Engineer: The target is a pyrin domain-containing protein from Euacanthomorphacea.

Target sequence: MSNSTREELLLRALKDLGDNELKEFKWYLQKSDVLERFPIIPKSRLDKADRPDTVDQMLQTYCENVLEVTKKVLRKLDRNDLVQILIDPNAEPEAGKSWND

Starting minibinder: PSLAEQYQILFDKMEALYDKIEADGEMSDADFAQFQEYVNEIYEFNQALKKIPDKGSPEYLAAFKMKKRTASIKQAIQNLGRANMAAKAAANQ

A model of the two together, with the target as the first chain:
Amino acid sequence: MSNSTREELLLRALKDLGDNELKEFKWYLQKSDVLERFPIIPKSRLDKADRPDTVDQMLQTYCENVLEVTKKVLRKLDRNDLVQILIDPNAEPEAGKSWND
Amino acid sequence: PSLAEQYQILFDKMEALYDKIEADGEMSDADFAQFQEYVNEIYEFNQALKKIPDKGSPEYLAAFKMKKRTASIKQAIQNLGRANMAAKAAANQ
């Protein structure tokens, strides 16, 4: 999987989070027990980060592991619907098709 | 020192950390804290690299090669730490 594809999938997932969910997502990125020895991005880089900035921070920090880290945090948010999008990179971009609809 | 030389210094430190963790058979809390500091330095060097306007210049190309090498040792340390953590979790079941 290319870094461009990882970037697009991560941004897609973050765009589906509401503003409060994004705050919680960034909060969980600071939790060592959630990240399980993945590096912690300093709080100062995340506090005012919008969704593209957050993607950039995560890609730079986690590289090929970025989707694994993203899935860990999304599970804490109980957003397993978004976890599935990251597992299945063939999700169609042109239609707003939801699972089980 | 040039950006490439800064990356090289960081790479050498990270290689030493990898060797220590490998020899110990575990990544201590202090080792992980050191690893996190190195990852933060990579971020700062990556930001500096983005600011070089001529992406074909010898300065940019030399630093970019070191960015790739430094990313590789970072991943190796990450993999080693995760393998040690997984082994510890399995032993505790």
């Amino acid at each position: 999987m290319s870094n461009s594809t990882r970037e697009e999938l991560l941004l897609r997932a973050l765009k589906d989070l509401g503003d409060n969910e994004l705050k919680e997502f960034k909060w969980y990125l600071q939790k060592s027990d959630v990240l399980e020895r993945f590096p912690i991005i300093p709080k100062s880089r995340l506090d005012k980060a919008d969704r593209p900035d957050t993607v950039d921070q995560m890609l730079q920090t986690y590289c090929e592991n970025v989707l694994e880290v993203t899935k860990k945090v999304l599970r804490k948010l109980d957003r397993n619907d978004l976890v599935q999008i990251l597992i299945d990179p063939n999700a169609e971009p042109e239609a707003g098709k939801s699972w089980n609809d | 020192p040039s950006l490439a030389e800064q990356y090289q210094i960081l790479f050498d430190k990270m290689e030493a950390l990898y060797d220590k963790i490998e020899a110990d058979g575990e990544m201590s809390d202090a080792d992980f804290a050191q690893f996190q500091e190195y990852v933060n330095e990579i971020y700062e060097f990556n930001q500096a690299l983005k600011k070089i306007p001529d992406k074909g210049s010898p300065e940019y190309l030399a630093a970019f090669k070191m960015k790739k090498r430094t990313a590789s040792i970072k991943q190796a340390i990450q993999n080693l730490g995760r393998a040690n953590m997984a082994a510890k979790a399995a032993a505790n079941q």

Analyst: All structures and outcomes here come from comparing computed models, not from measurements.

Engineer: The first candidate is Phe35→Leu/Gln75→Arg/Arg82→Lys. In that order, the old residues touch target Pro39, Glu64 and Asn65, and Phe38 and Glu68. What happens?

Analyst: It ranks far worse than the start. The model finds no reliable placement for the binder, so no single mutation can be blamed.

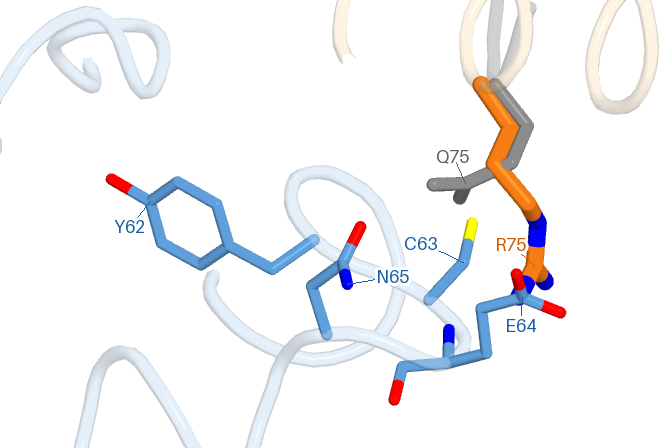
Gln75→Arg, overlaid on the earlier pose near target Glu64 and Asn65, with the old side chain gray, the new one orange and target residues blue. The close-ups each come from a single predicted structure, whose polar contacts are dashed; a bond that most other predictions lack is treated as absent in the text.

Engineer: What about Gln36→Ile/Val39→Trp/Tyr43→Asp? On binder helix 2, Gln36 hydrogen-bonds to the target's Ile40 backbone, Val39 meets target Pro39, and Tyr43 lies against target Arg45, Gln57 and Gln60.

Analyst: It underperforms badly in silico, again without a trustworthy pose. Lost hydrogen bonds, added bulk and new charge could each contribute.

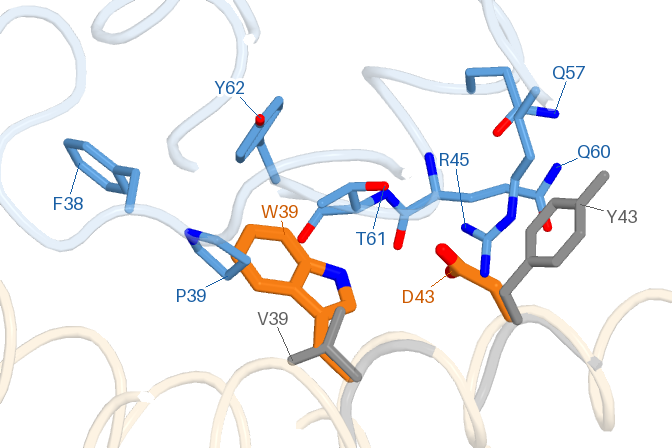
Tyr43→Asp and Val39→Trp, overlaid on the earlier pose near target Pro39, Arg45 and Gln60.

Engineer: And Val39→Asp alone, at that contact with target Pro39?

Analyst: It is predicted to bind more weakly. The aspartate only grazes target Pro39 and Thr61, and neighboring contacts shift. A charge probably costs too much to shield from water here without a partner.

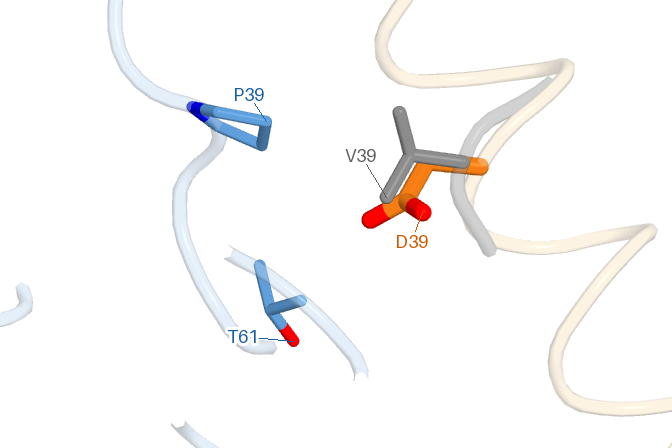
Val39→Asp with target Pro39 and Thr61.

Engineer: Next is Phe32→Leu/Gln78→Ile. Both old residues touch target Arg37 and Phe38, with Gln78 bonding to that arginine's backbone.

Analyst: The ranking hardly moves, and the starting design stays. Leu32 keeps target Arg37 and Ile78 keeps target Phe38. Nonpolar contact may offset the missing hydrogen bond.

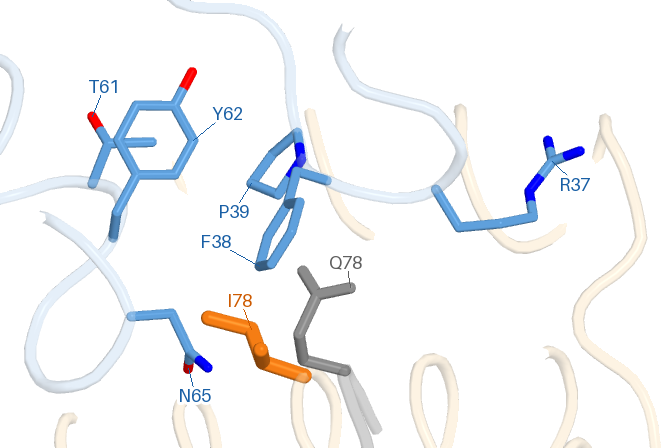
Gln78→Ile near target Arg37 and Phe38.

Engineer: How does Tyr43→Leu fare? The tyrosine rests against target Arg45 and Gln60 and hydrogen-bonds to target Gln57.

Analyst: It is predicted to bind more tightly and becomes the best design so far. Leucine gives up target Gln57 but keeps the other contacts, and its backbone bonds to target Arg45. Binder Asn46 now bonds to target Gln60, and binder Gln47 replaces Asn40 as a partner for target Arg45. The smaller side chain may let this end of the helix settle closer.

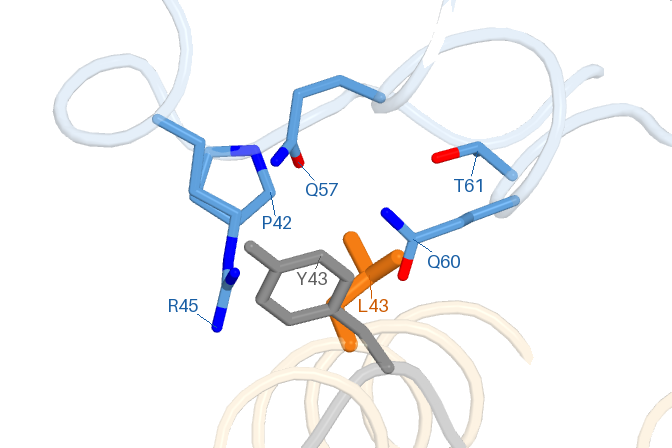
Tyr43→Leu among target Arg45, Gln57 and Gln60.

Engineer: Building on Leu43, what does Ile42→Arg do? The isoleucine, on helix 2, has no lasting target contact.

Analyst: The modelled interaction gets much weaker. Arginine reaches the target's Gln60 backbone, but binder Gln47 loses target Arg45. That exchange hardly explains so large a drop; isoleucine may also support the binder's fold.

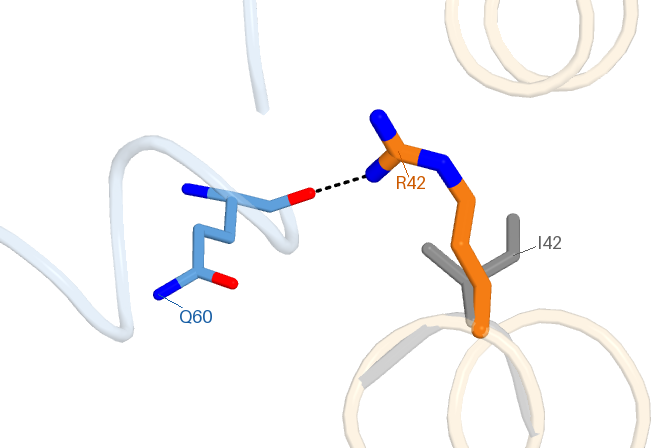
Ile42→Arg beside target Gln60.

Engineer: And Phe64→Lys, on binder helix 3? That phenylalanine also makes no consistent target contact.

Analyst: It ranks far worse, with no dependable pose. Interface contacts offer no explanation, though replacing an aromatic ring with a charge could disturb the helical bundle.

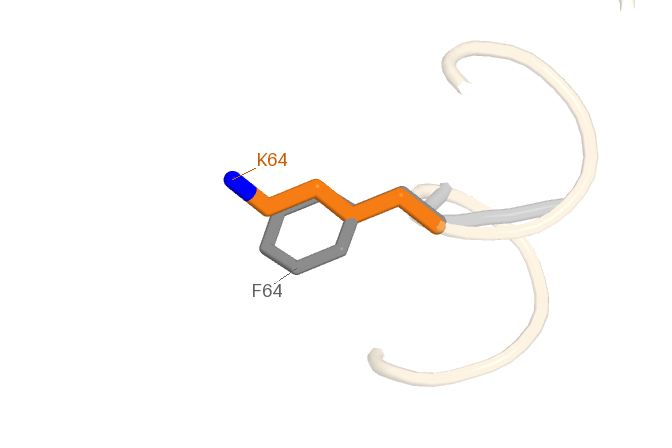
Phe64→Lys, overlaid on the earlier pose, with no target residue close enough to draw.

Engineer: Then comes Phe35→Tyr/Lys74→Tyr. Phe35 sits against target Pro39, and Lys74, on helix 3, bonds to the target's Thr61 backbone.

Analyst: This pair outperforms the best design so far in silico and is carried forward. Tyr35 retains the proline contact. Tyr74 keeps the backbone bond and also lies against target Thr61 and Cys63, while binder Phe32 reaches target Pro39. Broader coverage is a plausible reason, but the two mutations' shares are unknown.

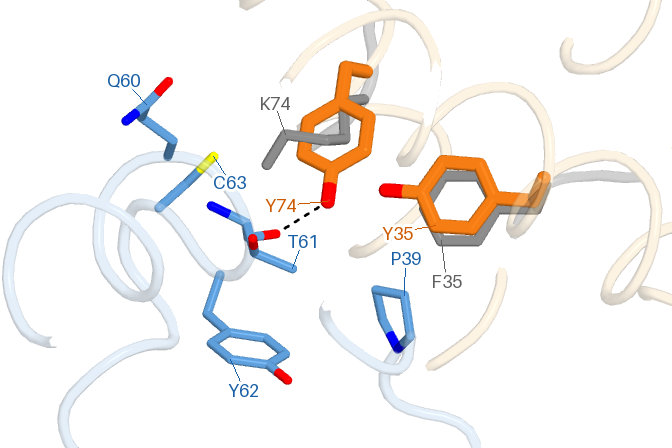
Lys74→Tyr and Phe35→Tyr near target Pro39, Thr61 and Cys63.

Engineer: What about Gln75→Asn/Gln78→Ile? Gln75 now touches target Cys63 and bonds to Glu64; Gln78 touches target Phe38 and bonds to Asn65 and the Thr61 backbone.

Analyst: The pair is predicted to weaken binding sharply. Asn75 loses its hold, and Ile78 keeps only target Phe38. Isoleucine was tolerated in an earlier combination, so the cause may be the shorter Asn75 or the bonds Gln78 has since acquired.

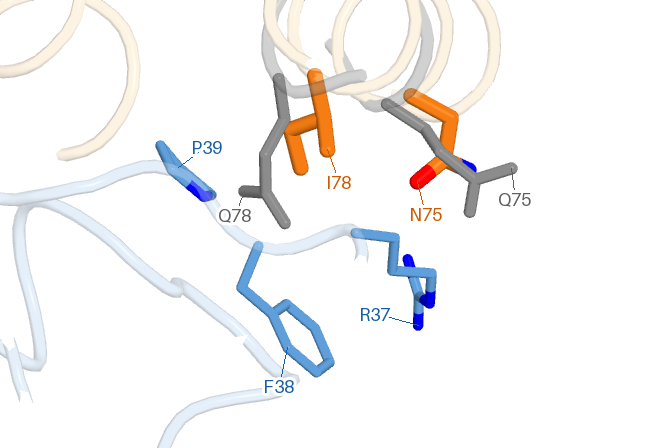
Gln78→Ile and Gln75→Asn, with the old binder overlaid on the new pose near target Arg37, Phe38 and Pro39.

Engineer: Consider Tyr35→Phe/Leu43→Tyr/Gln75→Asn. The outgoing residues touch target Pro39, Arg45 and Gln60, and Cys63 and Glu64, respectively.

Analyst: It ranks far worse. Phe35 holds the proline, Tyr43 regains target Gln57, and Asn75 keeps only target Glu64. Binder Asn46 and Gln47 lose their hydrogen bonds, which may undo leucine's advantage.

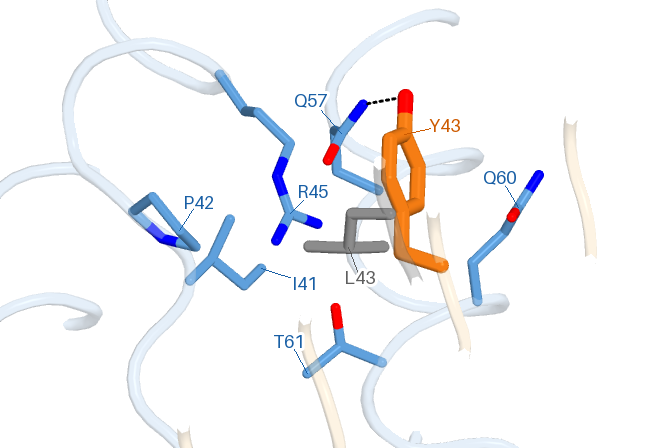
Leu43→Tyr near target Arg45, Gln57 and Gln60.

Engineer: And Leu43→Tyr/Ile52→Leu? Leu43 lies against target Arg45 and Gln60, while Ile52, in a binder loop, has no regular target partner.

Analyst: Predicted binding is much weaker. Tyr43 adds target Gln57, and target Arg45 bonds to binder Asn40 instead of Gln47. Leu52 stays out of contact. These small shifts leave the size of the loss unexplained.

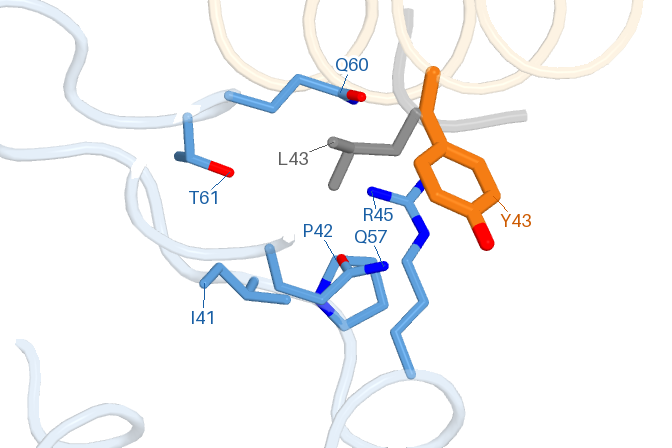
Leu43→Tyr with target Arg45, Gln57 and Gln60.

Engineer: What of Leu43→Tyr/Gln75→Asn, changing the contacts with target Arg45 and Gln60, and with Cys63 and Glu64?

Analyst: It falls far behind in silico. Asn75 keeps the glutamine's partners, so short reach is not the whole story. Tyr43 trades target Gln60 for Gln57, and binder Gln47 again loses target Arg45, which may contribute.

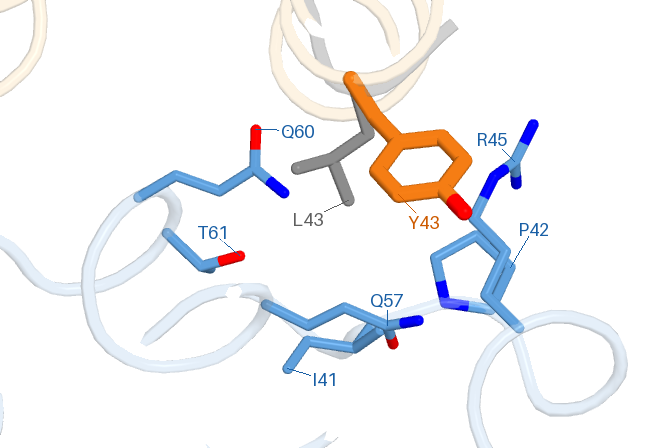
Leu43→Tyr beside target Arg45 and Gln57.

Engineer: How about Gln34→Glu/Leu43→Tyr? Gln34, on helix 2, has no persistent target contact, and Leu43 still meets target Arg45 and Gln60.

Analyst: The modelled interaction gets weaker. Glu34 finds no partner, and Tyr43 lies against target Arg45 and Gln57. Binder Gln47 loses target Arg45, and binder Lys50 its salt bridge to target Asp56. Tyrosine seems unhelpful in these surroundings, although the added charge could matter too.

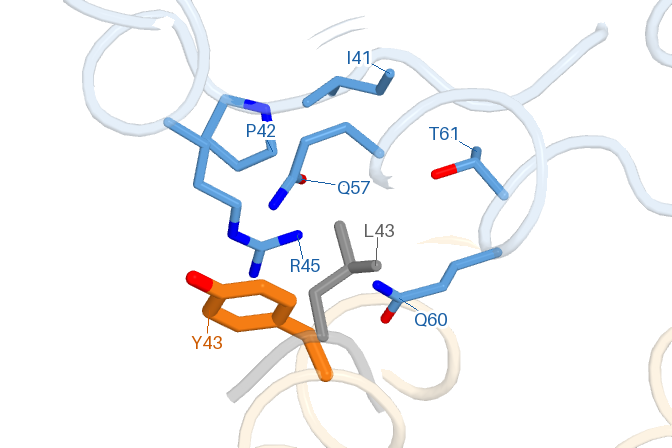
Leu43→Tyr next to target Arg45 and Gln57.

Engineer: Next is Leu43→Ile/Gln78→His/Arg82→Glu. Leu43 touches target Arg45 and Gln60, and Gln78 bonds to target Thr61 and Asn65. Arg82 touches target Phe38, bonds to the Glu36 backbone and pairs with Glu68, though target Lys72 is close.

Analyst: It is predicted to bind far more weakly. Ile43 shifts to target Gln60 and Thr61, His78 keeps only target Phe38, and Glu82 approaches the like-charged target Glu36. Binder Asp29 also loses target Arg37. Repulsion and lost polar contacts probably both count.

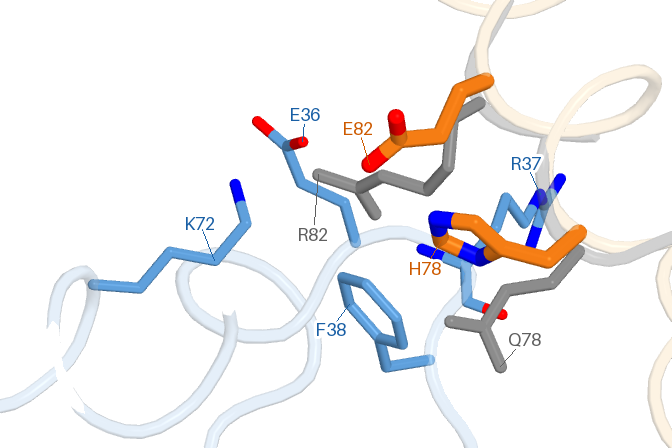
Arg82→Glu and Gln78→His, with the old binder overlaid on the new pose near target Glu36, Phe38 and Lys72.

Engineer: And Asp29→Thr/Gln47→Trp/Gln78→Ala? Asp29 forms a salt bridge with target Arg37, Gln47 bonds to target Arg45, and Gln78 to target Thr61 and Asn65.

Analyst: It ranks far worse, and its placement is too uncertain to read. Changing polar anchors across the interface at once may leave too little to orient the binder.

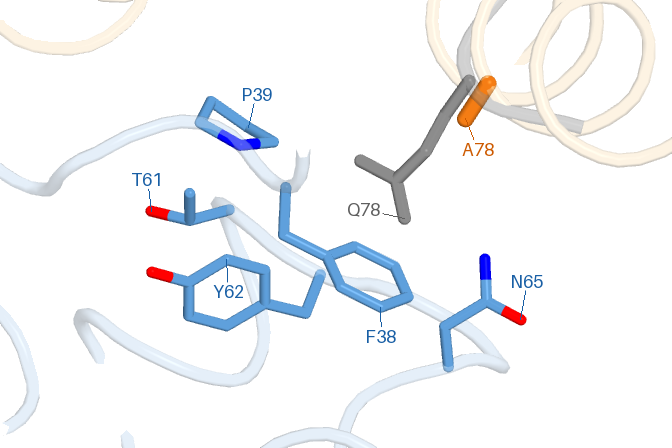
Gln78→Ala, overlaid on the earlier pose near target Phe38, Thr61 and Asn65.

Engineer: What does Asp29→Glu/Asn46→Phe do? Asp29 pairs with target Arg37, and Asn46 hydrogen-bonds to target Gln60.

Analyst: It underperforms in silico. Glu29 only brushes target Arg37, and Phe46 touches target Gln60 without bonding. Binder Glu44 gains a salt bridge to target Arg45, while Lys50 loses its own to target Asp56. Side-chain length and polarity may both matter.

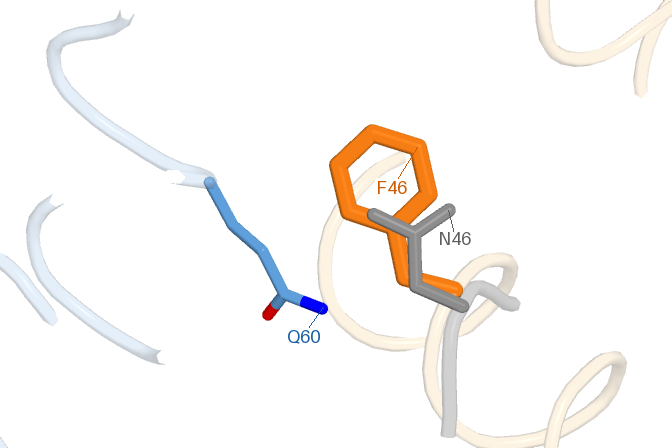
Asn46→Phe beside target Gln60.

Engineer: What about Gln75→Asn/Arg82→Pro/Met85→Ala on helix 3? Gln75 meets target Cys63 and Glu64, Arg82 meets target Glu36, Phe38 and Glu68, and Met85 meets target Arg37.

Analyst: The modelled interaction becomes much weaker, and the binder sits differently. Asn75 bonds to target Asn65, Pro82 touches target Arg37 and Pro39, and Ala85 loses contact. Proline may distort the helix, besides removing the arginine's interactions.

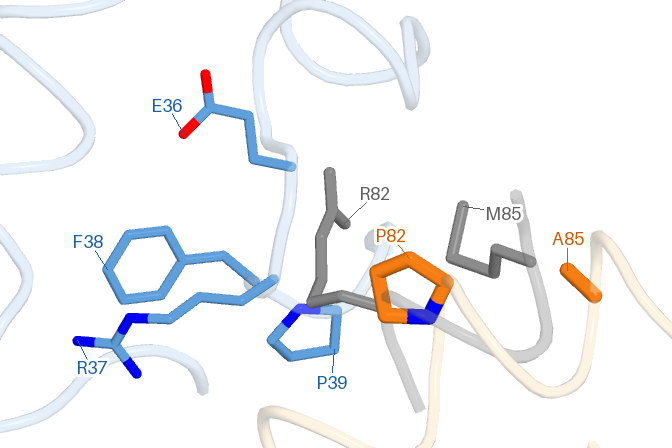
Arg82→Pro and Met85→Ala, with the old binder overlaid on the new pose near target Glu36, Arg37 and Phe38.

Engineer: And Pro1→Met/Val39→Asn/Leu43→Tyr? Pro1 has no stable target contact, Val39 touches target Pro39, and Leu43 touches target Arg45 and Gln60.

Analyst: This candidate is predicted to strengthen binding and is kept. Asn39 hydrogen-bonds to target Arg45 and Thr61, and through backbone to target Gln60. Tyr43 lies against target Arg45 and Gln57, while Met1 makes no contact. Binder Gln47 loses target Arg45, but Asn40 bonds to it. The neutral Asn39 may supply what earlier tyrosine candidates lacked, though it is never tried alone.

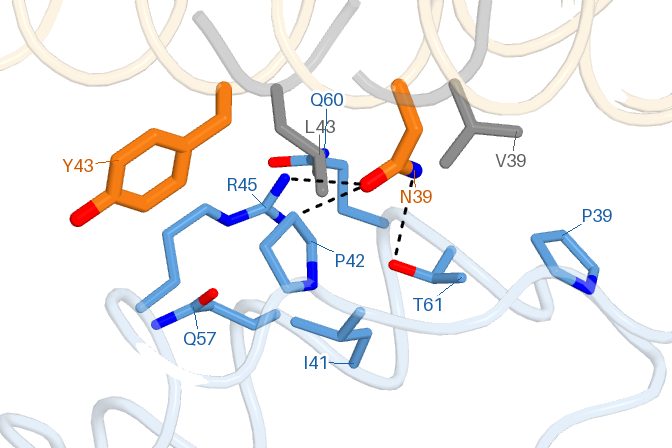
Leu43→Tyr and Val39→Asn among target Pro39, Arg45, Gln57, Gln60 and Thr61.

Engineer: Which design is best overall?

Analyst: That last one, carrying Pro1→Met/Phe35→Tyr/Val39→Asn/Lys74→Tyr, with position 43 back to tyrosine. It ranks far better than the start, and its predicted interface is confident.

Final sequence: MSLAEQYQILFDKMEALYDKIEADGEMSDADFAQYQEYNNEIYEFNQALKKIPDKGSPEYLAAFKMKKRTASIYQAIQNLGRANMAAKAAANQ

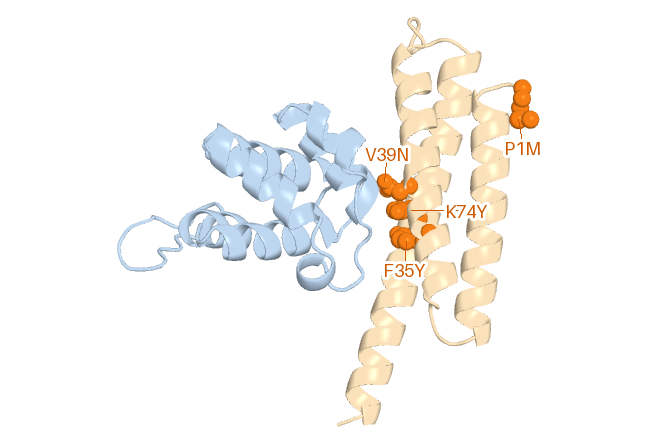
The final complex, with the target pale blue, the binder pale orange and side chains that differ from the start as orange spheres.

Engineer: So what does this target want from a binder?

Analyst: The predictions favor two helices combining aromatic contact with hydrogen bonds. Binder Phe32 and Tyr35 cover the target's Arg37 to Pro39 loop, with Asp29 pairing with that arginine and Gln36 bonding to the target's Ile40 backbone. Neutral amides at binder positions 39, 40 and 46 suit target Arg45, Gln60 and Thr61. Position 43 favors leucine alongside Val39, while tyrosine succeeds in the combination containing Asn39.

On helix 3, the predictions favor Tyr74 against target Thr61 and Cys63, glutamines at 75 and 78 for target Glu64 and Asn65, and Arg82 and Met85 along target Glu36 to Phe38. Much of this rests on combined mutations.

They disfavor aspartate at binder position 39 and positive charges replacing binder Ile42 or Phe64. Combinations containing Asn75, or lysine, glutamate or proline at 82, also rank poorly.